The target, a phospholipase from the Terrabacteria group (possibly one domain of it): MYRQGDILIVPVPEESVPGGLRPEPRDARGRLVLAHGEATGHVHAIPGPGTLARGFLHLPEGGRLVHEEHDAISLPKGWYRVVRQREYVPGSYRVVAD

The starting design, a 94-residue minibinder: MKVYFKALNGKYLTLEVEVGKTLVIDTRGFTLIVELDELGIATVFLNNAKGRIVFVFVANTRSKKPSRQETEVEGNIFTFEARDGEIFLAIRRA

A model of the two together, with the target as the first chain:
Amino acid sequence: MYRQGDILIVPVPEESVPGGLRPEPRDARGRLVLAHGEATGHVHAIPGPGTLARGFLHLPEGGRLVHEEHDAISLPKGWYRVVRQREYVPGSYRVVAD
Amino acid sequence: MKVYFKALNGKYLTLEVEVGKTLVIDTRGFTLIVELDELGIATVFLNNAKGRIVFVFVANTRSKKPSRQETEVEGNIFTFEARDGEIFLAIRRA
């Protein structure tokens, strides 16, 4: 698992990726945008080859995750799920188990 | 979706999570957070006692292939498994 700011990049097996997903377009600079920095206009992005669909990222030759305020992260080739660090929200179901 | 949890004390819980809902399991100061989306993707977050995510398990519950991962955190082994459209979670001592 890789972390850049509030973004988590989780390796997943290809068989865990749903089929038939519509790829997202790249931004005007040709980057796969994984997350927007709403307050600053900064983004977490992949400038190299790959596809992004519904939070599933495919890097057929690996890539670099870049952000204006964080060190770049080298990602091996493979499939990933992109998730955000979330604020804790009480669930509909909460249990305690020891 | 059924979620089974085996606690450190051997207690076995049968739980459920609906699409778009969150199931939260507090155990030994850790928190397991289980979600299911409309594509059938289950995500399980493991938070330590300080609220930091220390592991994430992602599974396609519509896949016929089982998926299993383990992680060790603070002397505990957490097991995450997806099979037959269900999620199996466990904690045991390392």

The site has two parts. Binder strand 3 pairs through its backbone with the target's C-terminal strand, Y93 to A97, while a binder loop meets the target's last residue, D98. Binder strands 5 and 6 cover a hydrophobic patch that includes target V10, V12, F56 and V83, bordered by target R3, R54, R81 and R86. All structures and binding outcomes here are computed, not measured.

## Candidate 1: L23->V + L39->A

Binder L23, in strand 3, rests against target Y93, and loop residue L39 against target R54. In this variant, the binder's predicted hold on the target is essentially unchanged. V23 still meets target Y93, while A39 touches target P18 instead. Both positions seem to tolerate trimming, but the starting design remains the best design so far.

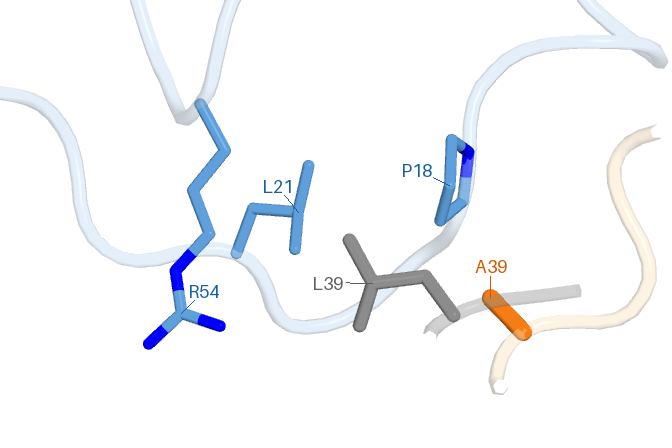
L39->A near target P18, L21 and R54, with the old side chain gray, the new one orange and target residues blue. Only one of the repeated predictions is pictured each time, with dashes for its possible hydrogen bonds; the description keeps to bonds found in a majority of the models.

## Candidate 2: L8->F + V56->S

Binder loop residue L8 hydrogen-bonds to target D98, backbone to backbone, and V56 in strand 6 covers target V10. Predicted recognition of the target is poorer than in the best design so far, and the pair is dropped. Both contacts persist. A polar serine may suit the hydrophobic patch badly, though the phenylalanine could share the blame.

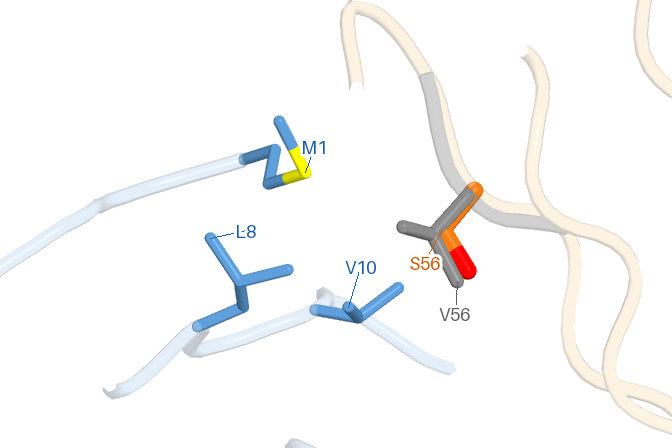
V56->S beside target M1, L8 and V10.

## Candidate 3: L8->T

Binder L8, with its backbone bond to target D98, now changes alone. The modeled complex suggests that binding does not appreciably change. T8 adds a side-chain hydrogen bond to target D98, which may merely replace one to water. The substitution is not kept.

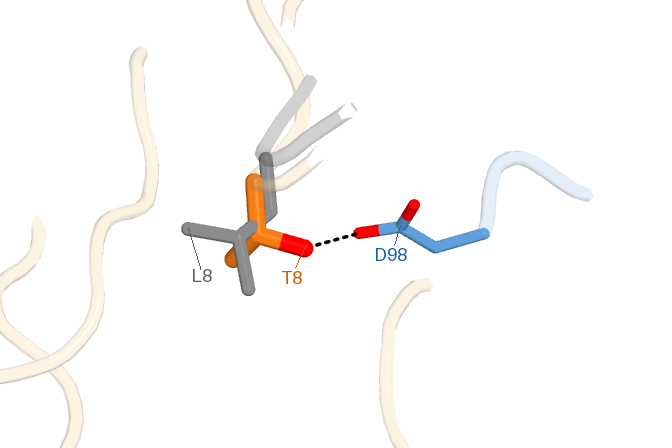
L8->T beside target D98.

## Candidate 4: L15->V + I25->Y

Binder L15 and I25, in strands 2 and 3, both touch target V95. When the pair is modeled, the complex is about as stable as before, so neither is kept. V15 now meets target Y93, and Y25 stays on target V95. Backbone pairing probably matters more here than side-chain size.

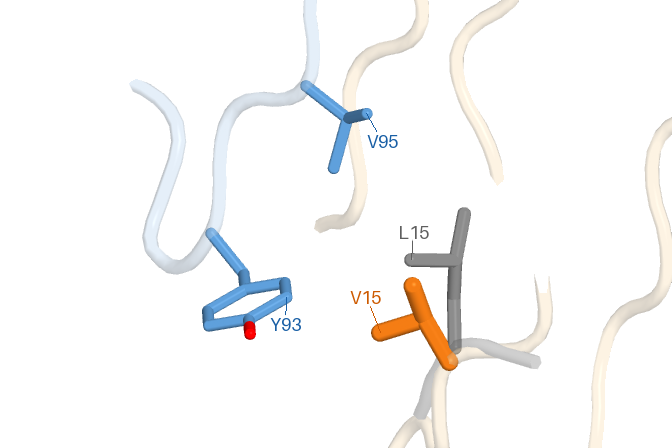
L15->V near target Y93 and V95.

## Candidate 5: E38->Y

Binder loop residue E38 forms a salt bridge with target R54. With tyrosine there, the binder's computed hold is much the same, and E38 stays. Y38 finds no lasting partner, which suggests that the lost bridge contributes little, as is common for charge pairs exposed to water.

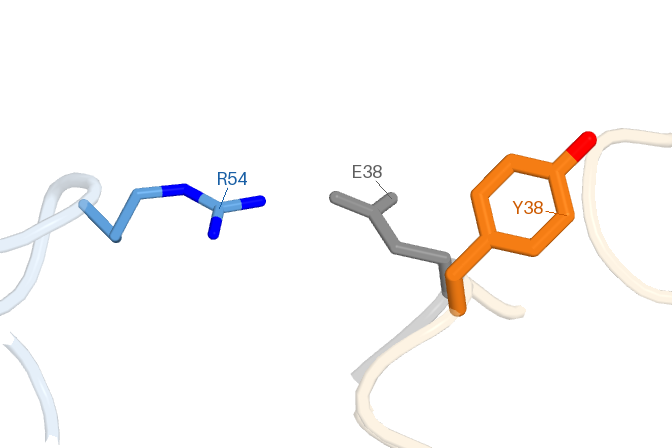
E38->Y near target R54.

## Candidate 6: V58->L

Binder V58, in strand 6, sits against target V12 and R81. Recognition is predicted to be poorer than in the best design so far, so valine stays. L58 touches the same residues, leaving the loss unexplained by contacts. Compact, beta-branched valine may fit the space or the strand better.

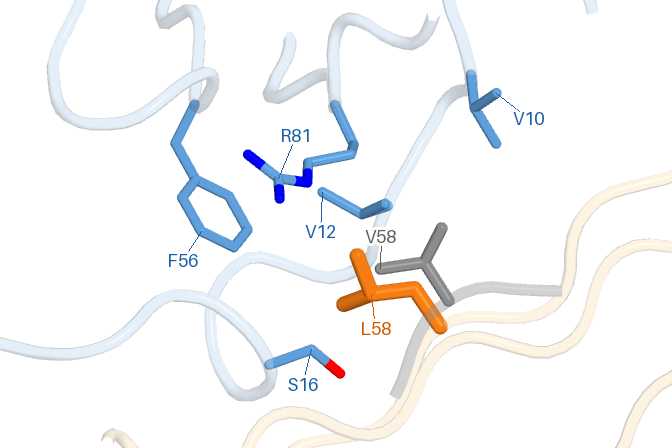
V58->L among target V10, V12, S16, F56 and R81.

## Candidate 7: V56->L

Binder V56, over target V10, becomes a larger hydrophobic residue. The model suggests no real change in binding, and leucine is not adopted. L56 keeps target V10 and also reaches target R81 and V83. There appears to be room here, but little reward for filling it.

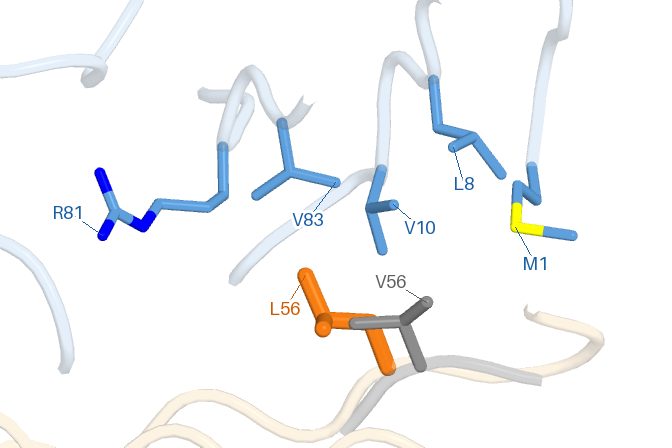
V56->L among target M1, L8, V10, R81 and V83.

## Candidate 8: N9->K + D26->V

Binder loop residue N9 lies against target D98 and bonds to its backbone, while D26 in strand 3 pairs with target V95 and A97 and forms a salt bridge with target R94. Once modeled, the complex is largely unaffected, and the pair is set aside. K9 only grazes target D98. V26 loses the bridge but retains the backbone pairing, which may be what counts.

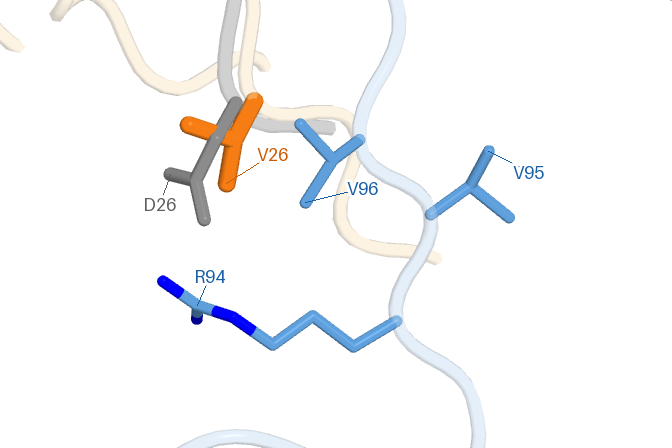
D26->V beside target R94, V95 and V96.

## Candidate 9: K21->A + I33->Y

Binder loop residue K21 touches target S92, and I33 in strand 4 just brushes target R86. The variant's expected hold on the target is about the same, so neither is retained. A21 nearly lets go of target S92, while Y33 reaches target V89. These effects may cancel, or both may be small.

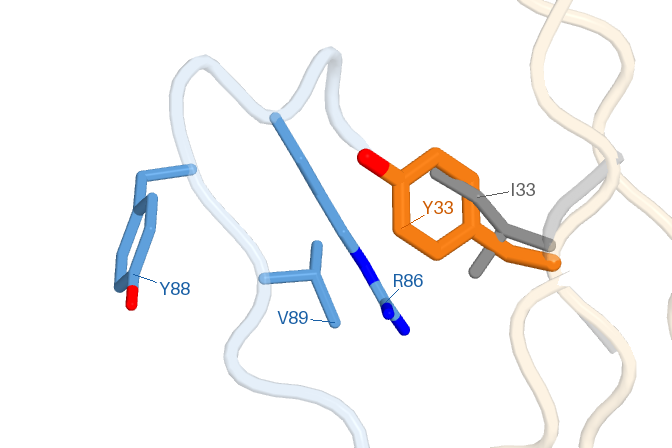
I33->Y near target R86, Y88 and V89.

## Candidate 10: D37->E + N60->S

Binder D37, in strand 4, scarcely reaches target R81, and N60 in strand 6 leans on target S16 in a helix. Predicted recognition roughly equals that of the best design so far, which stands. The longer E37 forms a salt bridge with target R81, and S60 still meets target S16. Ordering a flexible glutamate may cost what the bridge gains.

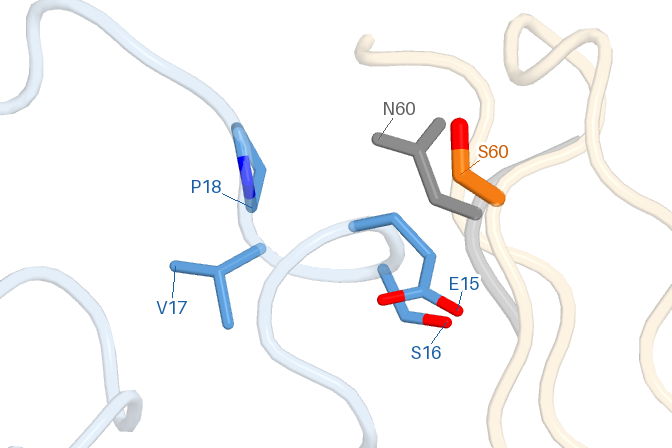
N60->S near target E15, S16, V17 and P18.

## Candidate 11: N9->S

Binder N9 rests against target D98 and shares a backbone hydrogen bond with it. The modeled complex suggests that serine tightens binding, making this the best design so far. S9 keeps the bond without the packing, and binder T22 gains contact with target V89 and S92 as binder K21 leaves the latter. A smaller residue may let the target's tail settle more comfortably.

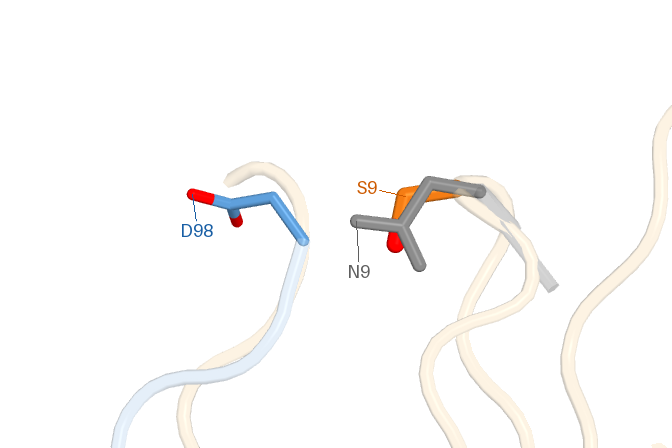
N9->S beside target D98.

## Candidate 12: L39->V + R52->S

Binder L39 now touches target P18 and R54, and loop residue R52 lies against target R3 despite their like charges. When the pair is modeled, the complex is destabilized, so both are discarded. V39 keeps only target R54, S52 has no stable contact, and binder G51 and I53 lose backbone hydrogen bonds to target Q85. Since alanine at 39 is tolerated in candidate 1, disturbance around position 52 is the likelier cause, though neither substitution is isolated.

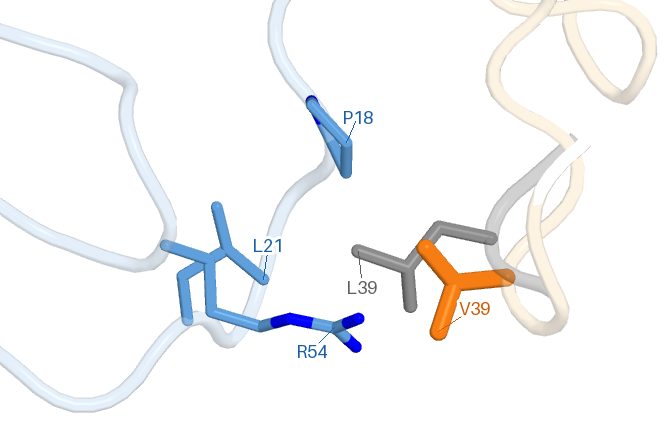
L39->V near target P18, L21 and R54.

## Candidate 13: I53->T

Binder loop residue I53 contacts target L8 and Q85, and its backbone bonds to target R3 and Q85. In this variant, the predicted hold is stronger, and T53 joins S9 in the best design so far. Threonine preserves those contacts, while binder N47 and N60 gain hydrogen bonds to the backbones of target R86 and S16, respectively. The benefit may be indirect, with a smaller, still beta-branched residue letting the binder seat better.

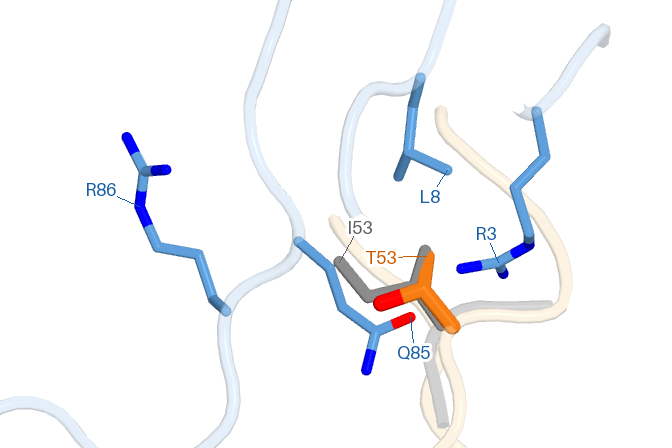
I53->T among target R3, L8, Q85 and R86.

## Candidate 14: V24->E

Binder V24, in strand 3, pairs with target Y93 and V95 and lies alongside target R94. Computed recognition is on a par with the best design so far, so valine stays. E24 keeps the pairing and hydrogen-bonds to target S92, but forms no salt bridge with target R94. The backbone probably does most of the work.

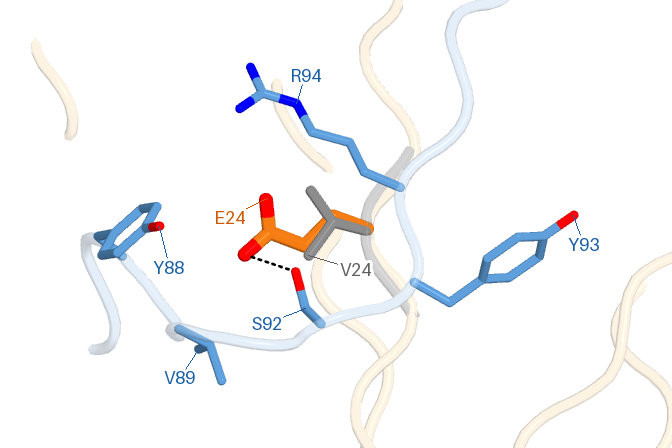
V24->E near target Y88, V89, S92, Y93 and R94.

## Candidate 15: R28->E

Binder loop residue R28 touches target D98 and bonds to it through its own backbone. The model suggests that reversing the charge leaves binding much as it is, and R28 remains. E28 keeps the bond while bringing a like charge near target D98. Water around the chain end may screen the repulsion.

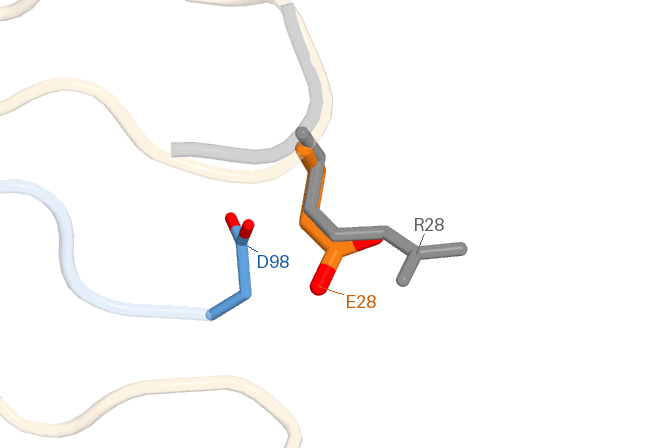
R28->E beside target D98.

## Candidate 16: E38->D + S67->Y

Binder E38 bridges to target R54, whereas S67 in strand 7 has no regular partner. When both are modeled, the complex is stabilized, and the pair is carried forward. D38 keeps the salt bridge, Y67 lies against target P13, and binder S9 gains a side-chain hydrogen bond to target D98. Aromatic rings sit well on proline, making Y67 a plausible contributor, but its effect cannot be separated from that of D38.

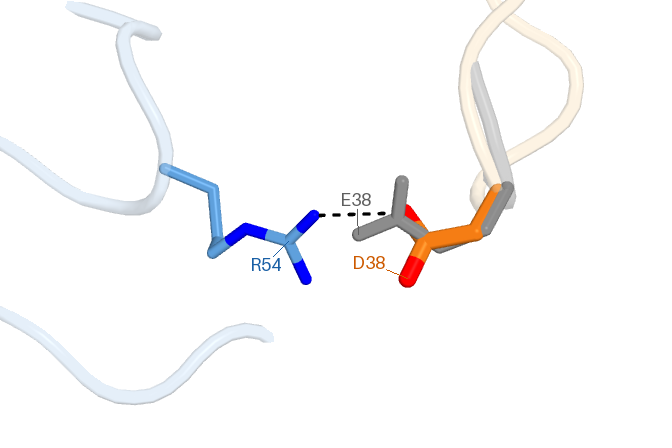
E38->D beside target R54.

## Candidate 17: V24->Y

Binder V24, alongside target R94 in the paired strand, becomes aromatic. The binder's predicted hold is practically unchanged, and tyrosine is not kept. Y24 preserves the pairing and reaches target S92, while binder T22 loses its packing with target V89 and S92. One contact may simply be traded for others.

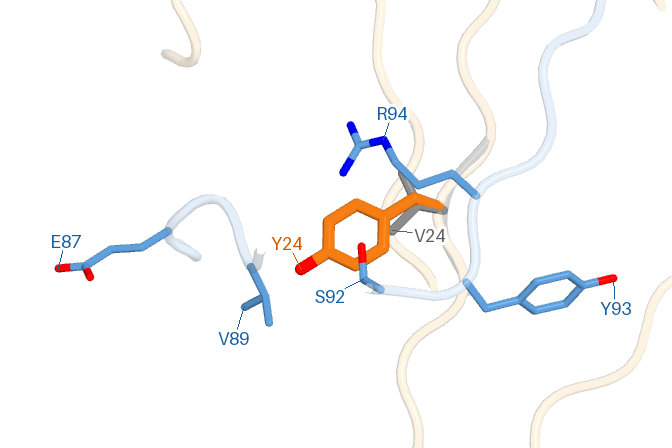
V24->Y near target E87, V89, S92, Y93 and R94.

## What the target wants

The best design overall carries N9->S + E38->D + I53->T + S67->Y. It is predicted to bind far better than the start, with a confidently modeled interface.

Its sequence: MKVYFKALSGKYLTLEVEVGKTLVIDTRGFTLIVELDDLGIATVFLNNAKGRTVFVFVANTRSKKPYRQETEVEGNIFTFEARDGEIFLAIRRA

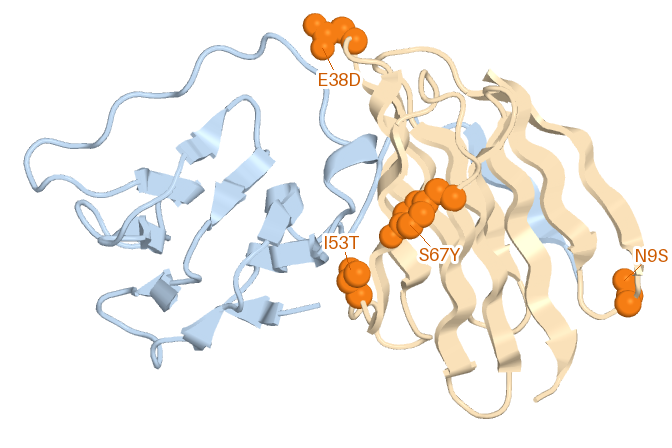
The final complex, with the target pale blue, the binder pale orange and the substituted side chains as orange spheres.

The predictions favor a binder whose positions 22 to 26 pair with the target's C-terminal strand. Side chains there can vary, and every variant tried preserves the pairing. Beside target D98, a small serine at binder position 9 is preferred to asparagine.

On the hydrophobic patch, the favored design uses nonpolar I41, F45, V56 and V58, the first two untested by substitution. Binder position 56 accepts valine or leucine, while 58 prefers valine. Around the edge, the predictions favor threonine at 53, and aspartate at 38 together with tyrosine at 67, facing target R54 and P13.

They argue against leucine at 58 and, less certainly because each comes with a second substitution, serine at 56 or 52. An added salt bridge or hydrogen bond does not by itself ensure better predicted binding.